The target is a phosphopantetheine-binding protein from an unclassified Selenomonas.

Target sequence: MTKVERLNILAEAMDVGIDVLLDDTVLSSLDEWDSLAALSLMAVLNGKMNKKITPLEIKELNTVADALKLME

Starting antibody Fv, numbered sequentially along each chain (H: heavy, L: light; target residues take no prefix): VH: QVQLVQSGAEVKKPGSSVKVSCKASGYTLRTLYINWVRQAPGQGLEWMGRIYPADGSTDYNGKFKGRVTITADKSTSTAYMELSSLRSEDTAVYYCARTKSPRSIRFYWGQGTLVTVSS VL: DIVMTQTPLSLPVTPGEPASISCRSSKSLVNSNGFTFLYWYLQKPGQSPQLLIYQASFRYSGVPDRFSGSGSGTDFTLKISRVEAEDVGVYYCAQRLQTPITFGGGTKVEIK

Predicted starting complex, target first:
């Protein structure tokens, strides 16, 4: 899965433009990183990508780069 | 989920103004952008402008140059679009559409409001 | 303002056959990070527009894989590999690189 594909998964979960998602961007600095976005991302990772991500692991994410690592 | 409910259809005379409302039910406007897009009968889509109700900032399509005013009332979770100096070519369905950011992937649309301008 | 030119205006198709819609922008839609801000929408009769493709080639969640987008810069194409009856409506390309957001004139896809 390419980096752009992973960024788009995050962008869909947050319902934001991909242009605000830089690697060092702190997720909590974005109003769009809310509980709905976090739940949406977890649902994609666990449901469609067959990951086993816990709610705590989602809550502990700091940067966009950290979120991208969950999709590797 | 936030639902956008628009005011009802209007019939207007040339030279008058119309103000269409767009209420965000079930949520606040503080984290949303509200866009206005119109569609004349049998025609394409035309973006009119946008407001960020949290700080009141607006961005307008210069094509409408001073005829469009977009406002918001956070206490009622309602955005408004006012179009002045109406002409027959302003006959259209007017949509409000919300996004979380200026370039969010998807718009979430209201049901549309038909404005008919005729003498 | 970025002008979006869409062809054809009307596209009658036989069910099961492919369809192709072209969109050209007056300016490159690629930003400094290499992302392309070209979107495809379908407006079915009596409905608001629905998103099909974002960033020229990425299918929105839930959109059937018979829809594909391609192109870069100023020339873009939407393809439907096998048109179904539910695909009828007006297709619009749009740019969201800069305001005003601008749309193509639309392509009406209908069953012949």
């Amino acid at each position: 899965m390419t980096k752009v594909e992973r960024l788009n998964i995050l962008a869909e979960a947050m319902d934001v433009g991909i242009d605000v998602l830089l690697d060092d961007t702190v997720l909590s600095s974005l109003d769009e990183w809310d509980s709905l976005a976090a739940l949406s991302l977890m649902a994609v990772l666990n449901g469609k990508m067959n990951k086993k991500i816990t709610p705590l692991e989602i809550k502990e994410l700091n940067t966009v780069a950290d979120a991208l690592k969950l999709m590797e | 989920q936030v639902q956008l409910v628009q005011s009802g259809a209007e019939v207007k005379k040339p030279g008058s103004s119309v103000k269409v409302s767009c209420k965000a039910s079930g949520y606040t406007l503080r984290t949303l952008y509200i866009n206005w897009v119109r569609q004349a009968p049998g025609q394409g889509l035309e973006w009119m402008g946008r407001i960020y109700p949290a700080d009141g900032s607006t961005d307008y399509n210069g094509k409408f140059k001073g005829r469009v005013t977009i406002t918001a009332d956070k206490s009622t979770s309602t955005a408004y679009m006012e179009l002045s100096s109406l002409r027959s070519e302003d006959t259209a369905v007017y949509y409000c559409a919300r996004t979380k950011s200026p370039r969010s992937i998807r718009f979430y649309w209201g049901q549309g409001t038909l404005v008919t301008v005729s003498s | 303002d970025i002008v979006m030119t869409q062809t054809p205006l009307s596209l009658p198709v036989t069910p099961g056959e492919p369809a192709s819609i072209s969109c050209r922008s007056s300016k490159s839609l690629v930003n400094s990070n290499g992302f392309t801000f070209l979107y495809w929408y379908l407006q079915k009769p009596g409905q608001s527009p629905q998103l099909l493709i974002y960033q020229a080639s990425f299918r929105y969640s839930g959109v059937p894989d018979r829809f594909s987008g391609s192109g870069s810069g100023t020339d873009f194409t939407l393809k439907i590999s096998r048109v179904e009856a539910e695909d009828v409506g007006v297709y619009y390309c749009a740019q969201r690189l800069q305001t005003p957001i601008t749309f193509g004139g639309g392509t009406k896809v209908e069953i012949k």

All structures and binding effects described here are inferred by computation, not observed in experiments.

The first candidate combines H:S104N, L:N33R and L:F58V, and is predicted to be very harmful. In the starting design, H:S104 of CDR-H3 hydrogen bonds to the backbone of D15, L:F58 of CDR-L2 lies against helical V4, E5 and N8, and L:N33 grazes L22. The candidate has no reliable binding mode, and the blame cannot be divided among its mutations.

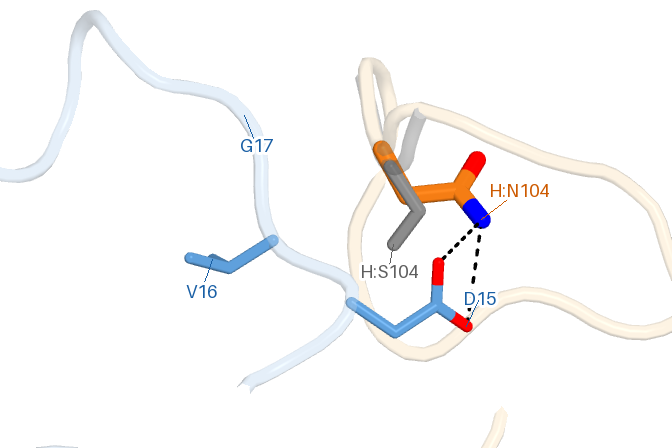
H:S104N beside D15, V16 and G17, with the old side chain gray, the new one orange and target residues blue. Dashes in these pictures mark polar contacts in a single prediction; only those that persist from model to model count as bonds in the text.

H:R106K is predicted to be harmless but brings no gain. Both side chains are positive and only brush D15 from CDR-H3. The starting design remains the parent, the best design so far and the basis of the next candidate.

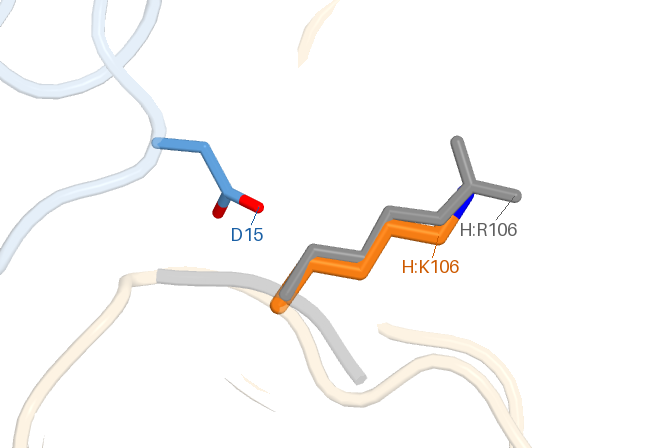
H:R106K near D15.

On its own, H:S104K is predicted to be severely harmful. Serine sits against D15 and bonds to its backbone, whereas lysine leaves no credible complex. A positive charge ought to suit this acidic loop, so the likelier problem is size.

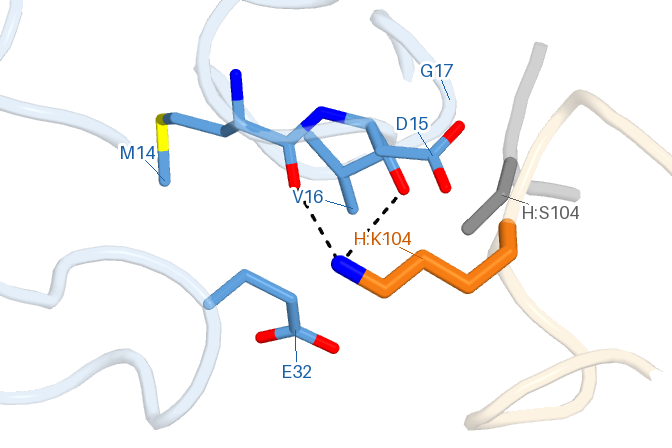
H:S104K with M14, D15, V16, G17 and E32.

A smaller replacement, H:S104V, is also predicted to be very harmful. Again no dependable complex forms. Valine lacks the hydroxyl and adds a branch near the backbone, which may crowd the space beside D15.

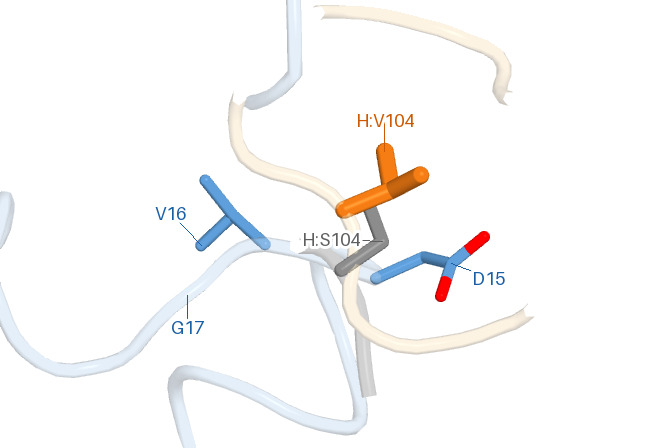
H:S104V with D15, V16 and G17.

Together, H:K100R, H:S101V and H:R106K are predicted to be harmful. The binder shifts, and H:R100 keeps the lysine's salt bridge to D34 but gives up E32 and touches L36. H:V101 trades serine's hydrogen bond to the G17 backbone for packing on D15 and E32. Although H:K106 gains a backbone hydrogen bond to D15, H:R103 loses its salt bridge to D19.

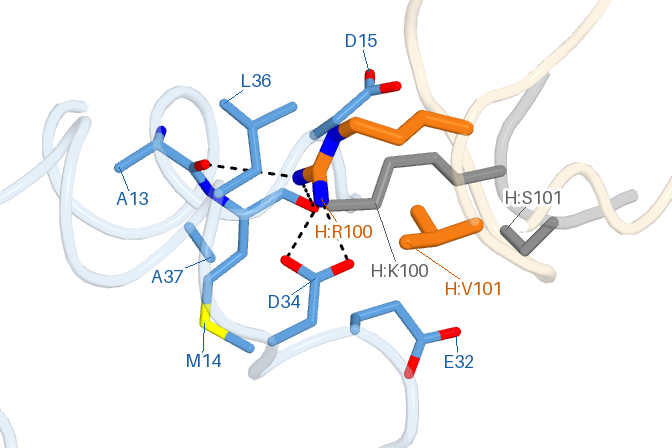
H:K100R and H:S101V near M14, D15, E32, D34 and L36, with the old binder overlaid on the new pose.

Taken alone, H:K100R is predicted to be helpful, and this candidate becomes the parent. Arginine preserves the lysine's contacts from CDR-H3: the salt bridge to D34, hydrogen bonds to the backbones of M14 and E32, and packing on D15 and E32. Its broad guanidinium group may serve these several oxygen atoms better. The previous setback therefore seems to involve the accompanying mutations.

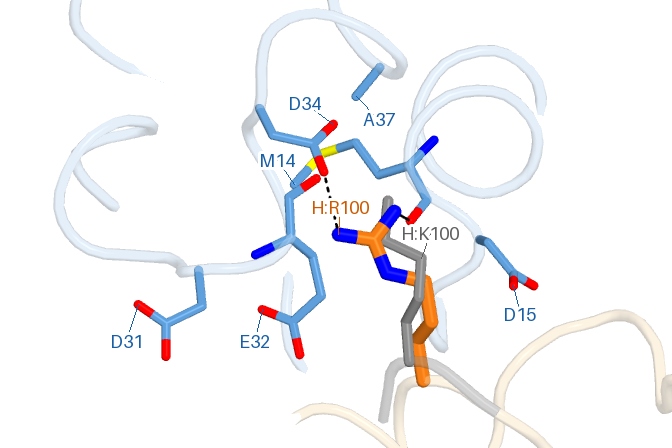
H:K100R among M14, D15, E32 and D34.

The pair L:F37S and L:F58D is predicted to be strongly harmful. In the parent, L:F37 of CDR-L1 rests on I18, and L:F58 on V4 and E5. The candidate finds no convincing placement, perhaps because it loses two rings and brings a negative charge toward an acidic helix.

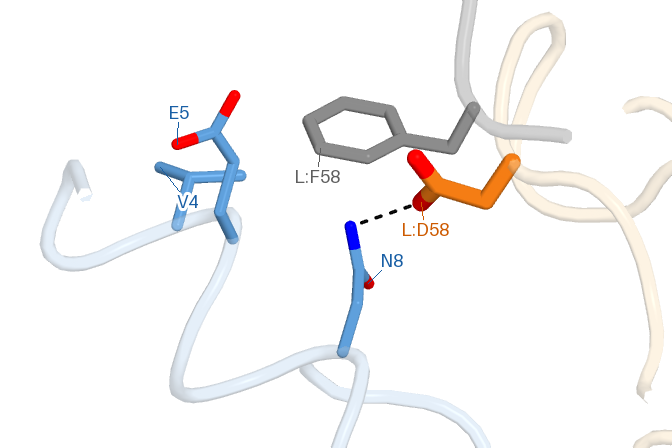
L:F58D facing V4, E5 and N8.

L:F37I is predicted to be harmful. Isoleucine loses the ring's contact with I18 and only skims D19, while the binder shifts and CDR-H3 rearranges its hydrogen bonds. Hydrophobicity alone appears insufficient here.

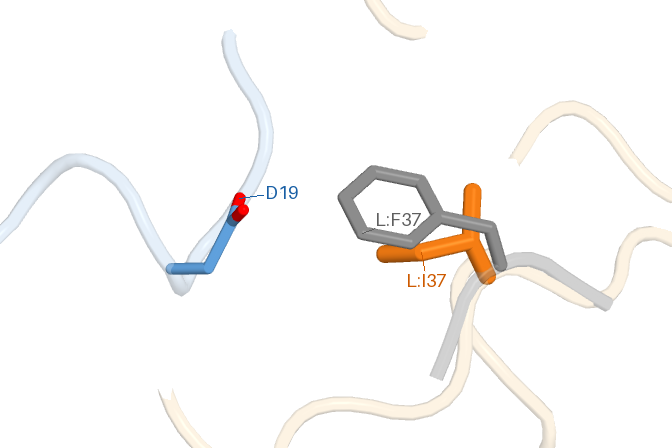
L:F37I near D19, with the old binder overlaid on the new pose.

For L:F35I, L:Y54R and L:Y60F together, the predicted effect is very harmful. The parent's L:F35, in CDR-L1, covers V4 and I18. Framework residue L:Y54 touches N8 and hydrogen bonds to E12, which L:Y60 of CDR-L2 also contacts. With all three altered, no trustworthy complex remains to show which matters most.

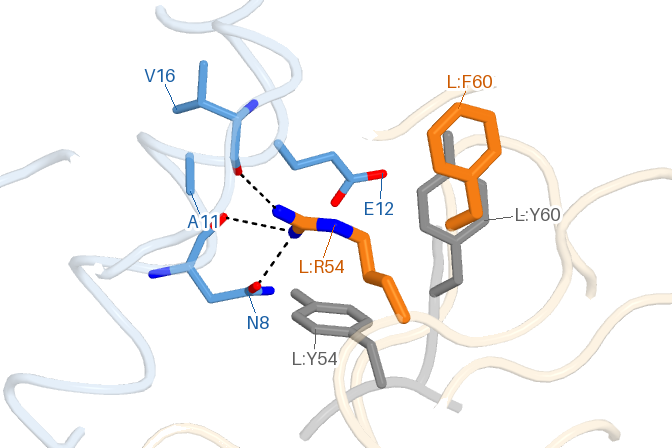
L:Y54R and L:Y60F with N8, A11, E12 and V16.

H:R106Q is predicted to be harmful. Glutamine gains a backbone hydrogen bond to D15, which arginine hardly touches, but H:R100 loses its packing on D15 and H:S101 switches from G17 to E32. Since lysine is tolerated, positive charge near this acidic surface may matter even without close contact.

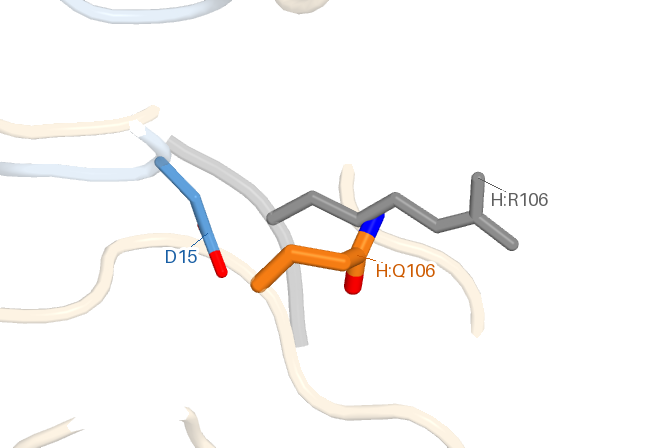
H:R106Q beside D15.

Enlarging a ring with L:F37W is predicted to be harmful. Tryptophan keeps I18 and reaches D19, while H:R103 stops packing on D19. The added contact brings no net benefit, and with isoleucine also unfavorable, the site seems to prefer phenylalanine's size and shape.

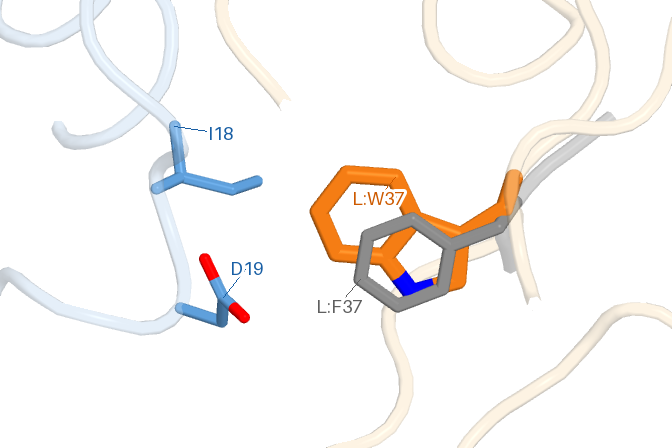
L:F37W against I18 and D19.

The prediction for L:F35N is that it is severely harmful. Asparagine leaves V4 and I18 for D19, and H:R103 moves its salt bridge from D19 to E32. A small polar group is probably a poor substitute for a ring covering hydrophobic side chains.

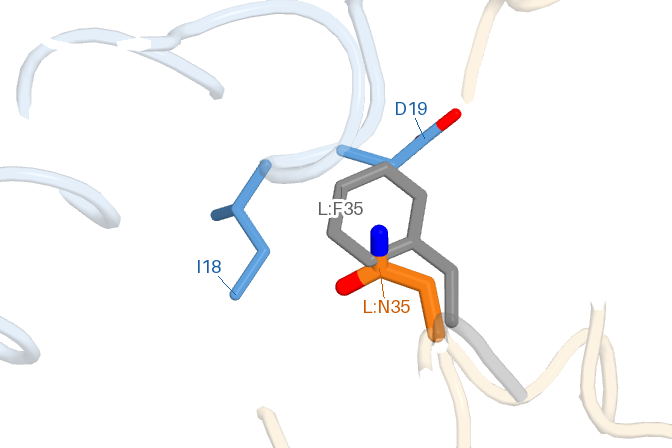
L:F35N near I18 and D19, with the old binder overlaid on the new pose.

Combining H:S101N, H:Y108D and L:R59T is predicted to be very harmful. H:N101 still touches V16 but lacks serine's hydrogen bond to the G17 backbone. The other two positions lose faint contacts with D15 and E12, respectively, and L:F37 leaves I18. The binder also becomes more negative, which may disfavor an acidic target.

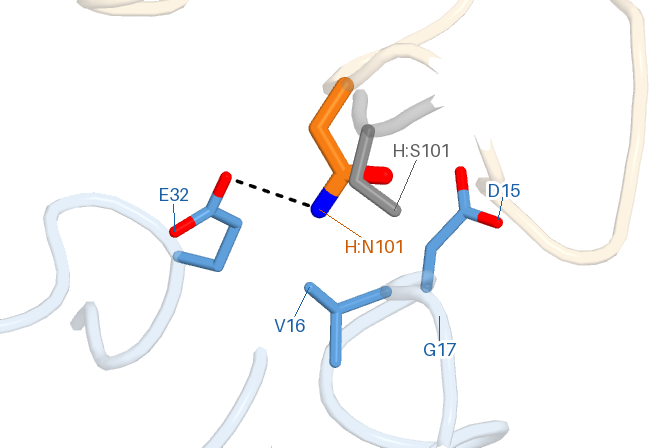
H:S101N with D15, V16, G17 and E32.

A candidate carrying H:R103M, H:I105L and L:F37S is predicted to be strongly harmful. It removes the salt bridge to D19, reshapes the CDR-H3 side chain lying on A11 and E12, and takes the ring off I18. No reliable complex results. The other mutations at L:F37 make its loss a suspect, although serine is never tested alone.

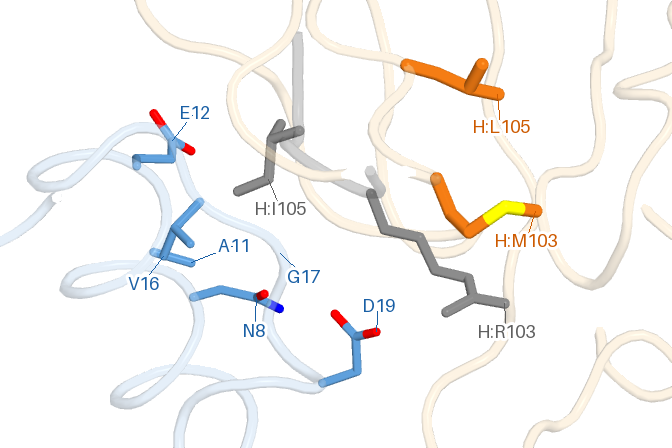
H:I105L and H:R103M near A11, E12 and D19, with the candidate overlaid on the parent's pose.

H:S101N, now joined by H:Y108S and L:Y60R, is predicted to be very harmful. In the parent these positions contact V16 and G17, D15, and E12, respectively, but the candidate has no convincing binding mode. Asparagine at H:101 has now appeared in two unfavorable combinations, which raises suspicion without isolating it.

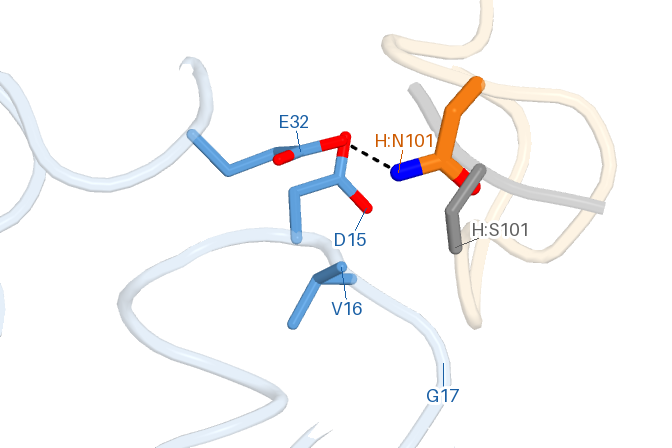
H:S101N beside D15, V16, G17 and E32.

H:R103Q with L:Y54G is predicted to be helpful, and both pass into the new parent. H:Q103 gives up the salt bridge to D19 for packing on V20 and a backbone-to-backbone hydrogen bond with G17. Glycine drops the tyrosine's contacts with N8 and E12. Elsewhere, H:R30 gains a salt bridge to D34 and a hydrogen bond to the D31 backbone, while H:S101 turns from G17 to E32. Removing two large side chains may let the binder settle differently, though neither mutation can take the credit alone.

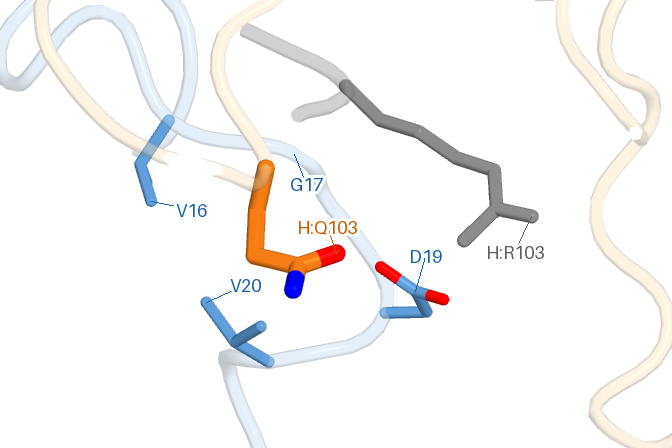
H:R103Q near G17, D19 and V20, with the old binder overlaid on the new pose.

Introducing H:Q103E and H:S104H is predicted to be severely harmful. Glutamate loses the contacts with G17 and V20 and puts a negative charge close to D19. Histidine touches D15 and V16 and hydrogen bonds to D15, but no longer to its backbone. The new bonds of H:R30 and H:S101 also disappear. Both repulsion and crowding are plausible causes.

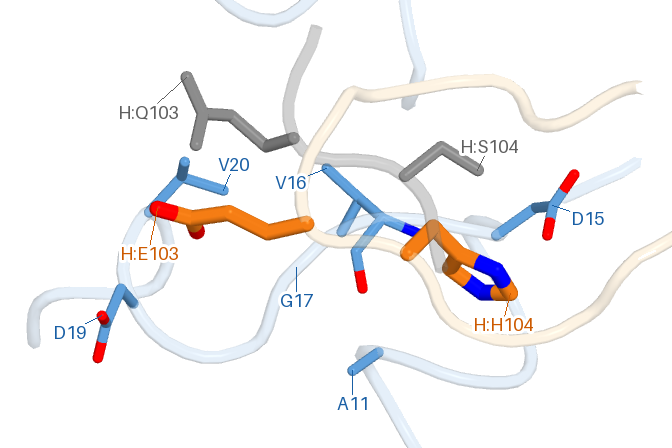
H:S104H and H:Q103E with D15, V16, G17, D19 and V20.

The combination of H:S104A, L:N33P and L:F58Y is predicted to be helpful, and all three are kept. Alanine stays against D15 without serine's hydrogen bonds, suggesting that smallness matters more than the hydroxyl. L:Y58 retains the ring's packing on N8, I9 and E12, adds a hydrogen bond to E12 and reaches K48. L:P33 loses a marginal contact with D19, and H:I105 regains A11. Tyrosine offers an appealing explanation, but its contribution is not isolated.

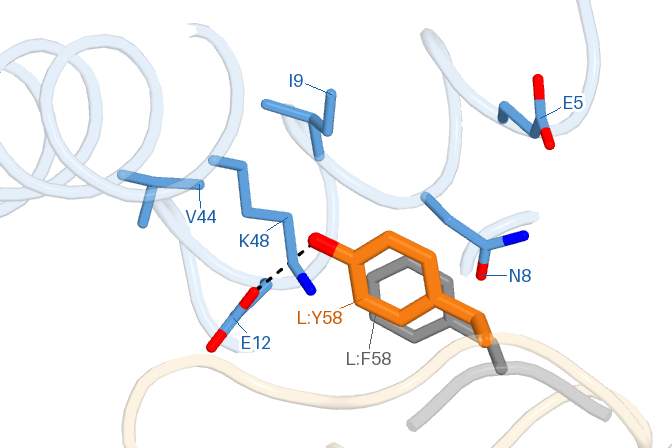
L:F58Y with N8, I9, E12 and K48.

This candidate is the best overall, carrying H:K100R, H:R103Q, H:S104A, L:N33P, L:Y54G and L:F58Y. Its predicted binding is far better than that of the starting design, although the modelled interface is only moderately certain.

Final sequence: VH: QVQLVQSGAEVKKPGSSVKVSCKASGYTLRTLYINWVRQAPGQGLEWMGRIYPADGSTDYNGKFKGRVTITADKSTSTAYMELSSLRSEDTAVYYCARTRSPQAIRFYWGQGTLVTVSS VL: DIVMTQTPLSLPVTPGEPASISCRSSKSLVNSPGFTFLYWYLQKPGQSPQLLIGQASYRYSGVPDRFSGSGSGTDFTLKISRVEAEDVGVYYCAQRLQTPITFGGGTKVEIK

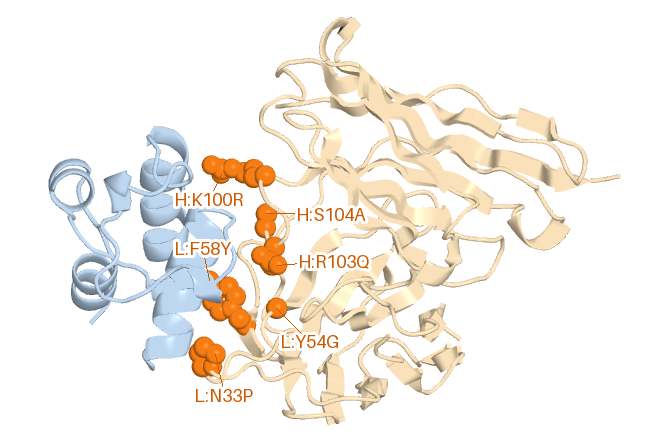
The final complex, with the target pale blue, the binder pale orange and side chains that differ from the start as orange spheres.

Against this acidic target, the predictions favor positive charge at particular CDR-H3 positions. Arginine at H:100 pairs with D34 and bonds to the M14 backbone, and arginine at H:106 ends up paired with E12. Between them, H:104 should be small, serine or alanine, to fit against D15, while H:I105 rests on A11. H:103 can be neutral, at least alongside L:G54.

On the light chain, the predictions favor phenylalanine at L:35, over L7, I18 and D19, and at L:37, beside D19. CDR-L2 holds the helix bearing N8 and E12 through L:Q55, L:Y58, L:Y60 and L:S61, with an aromatic ring preferred at L:58. The changes to avoid are larger or branched side chains at H:104, replacement of either CDR-L1 phenylalanine, loss of the charge at H:106 and, on the evidence of combinations only, new acidic residues facing the target.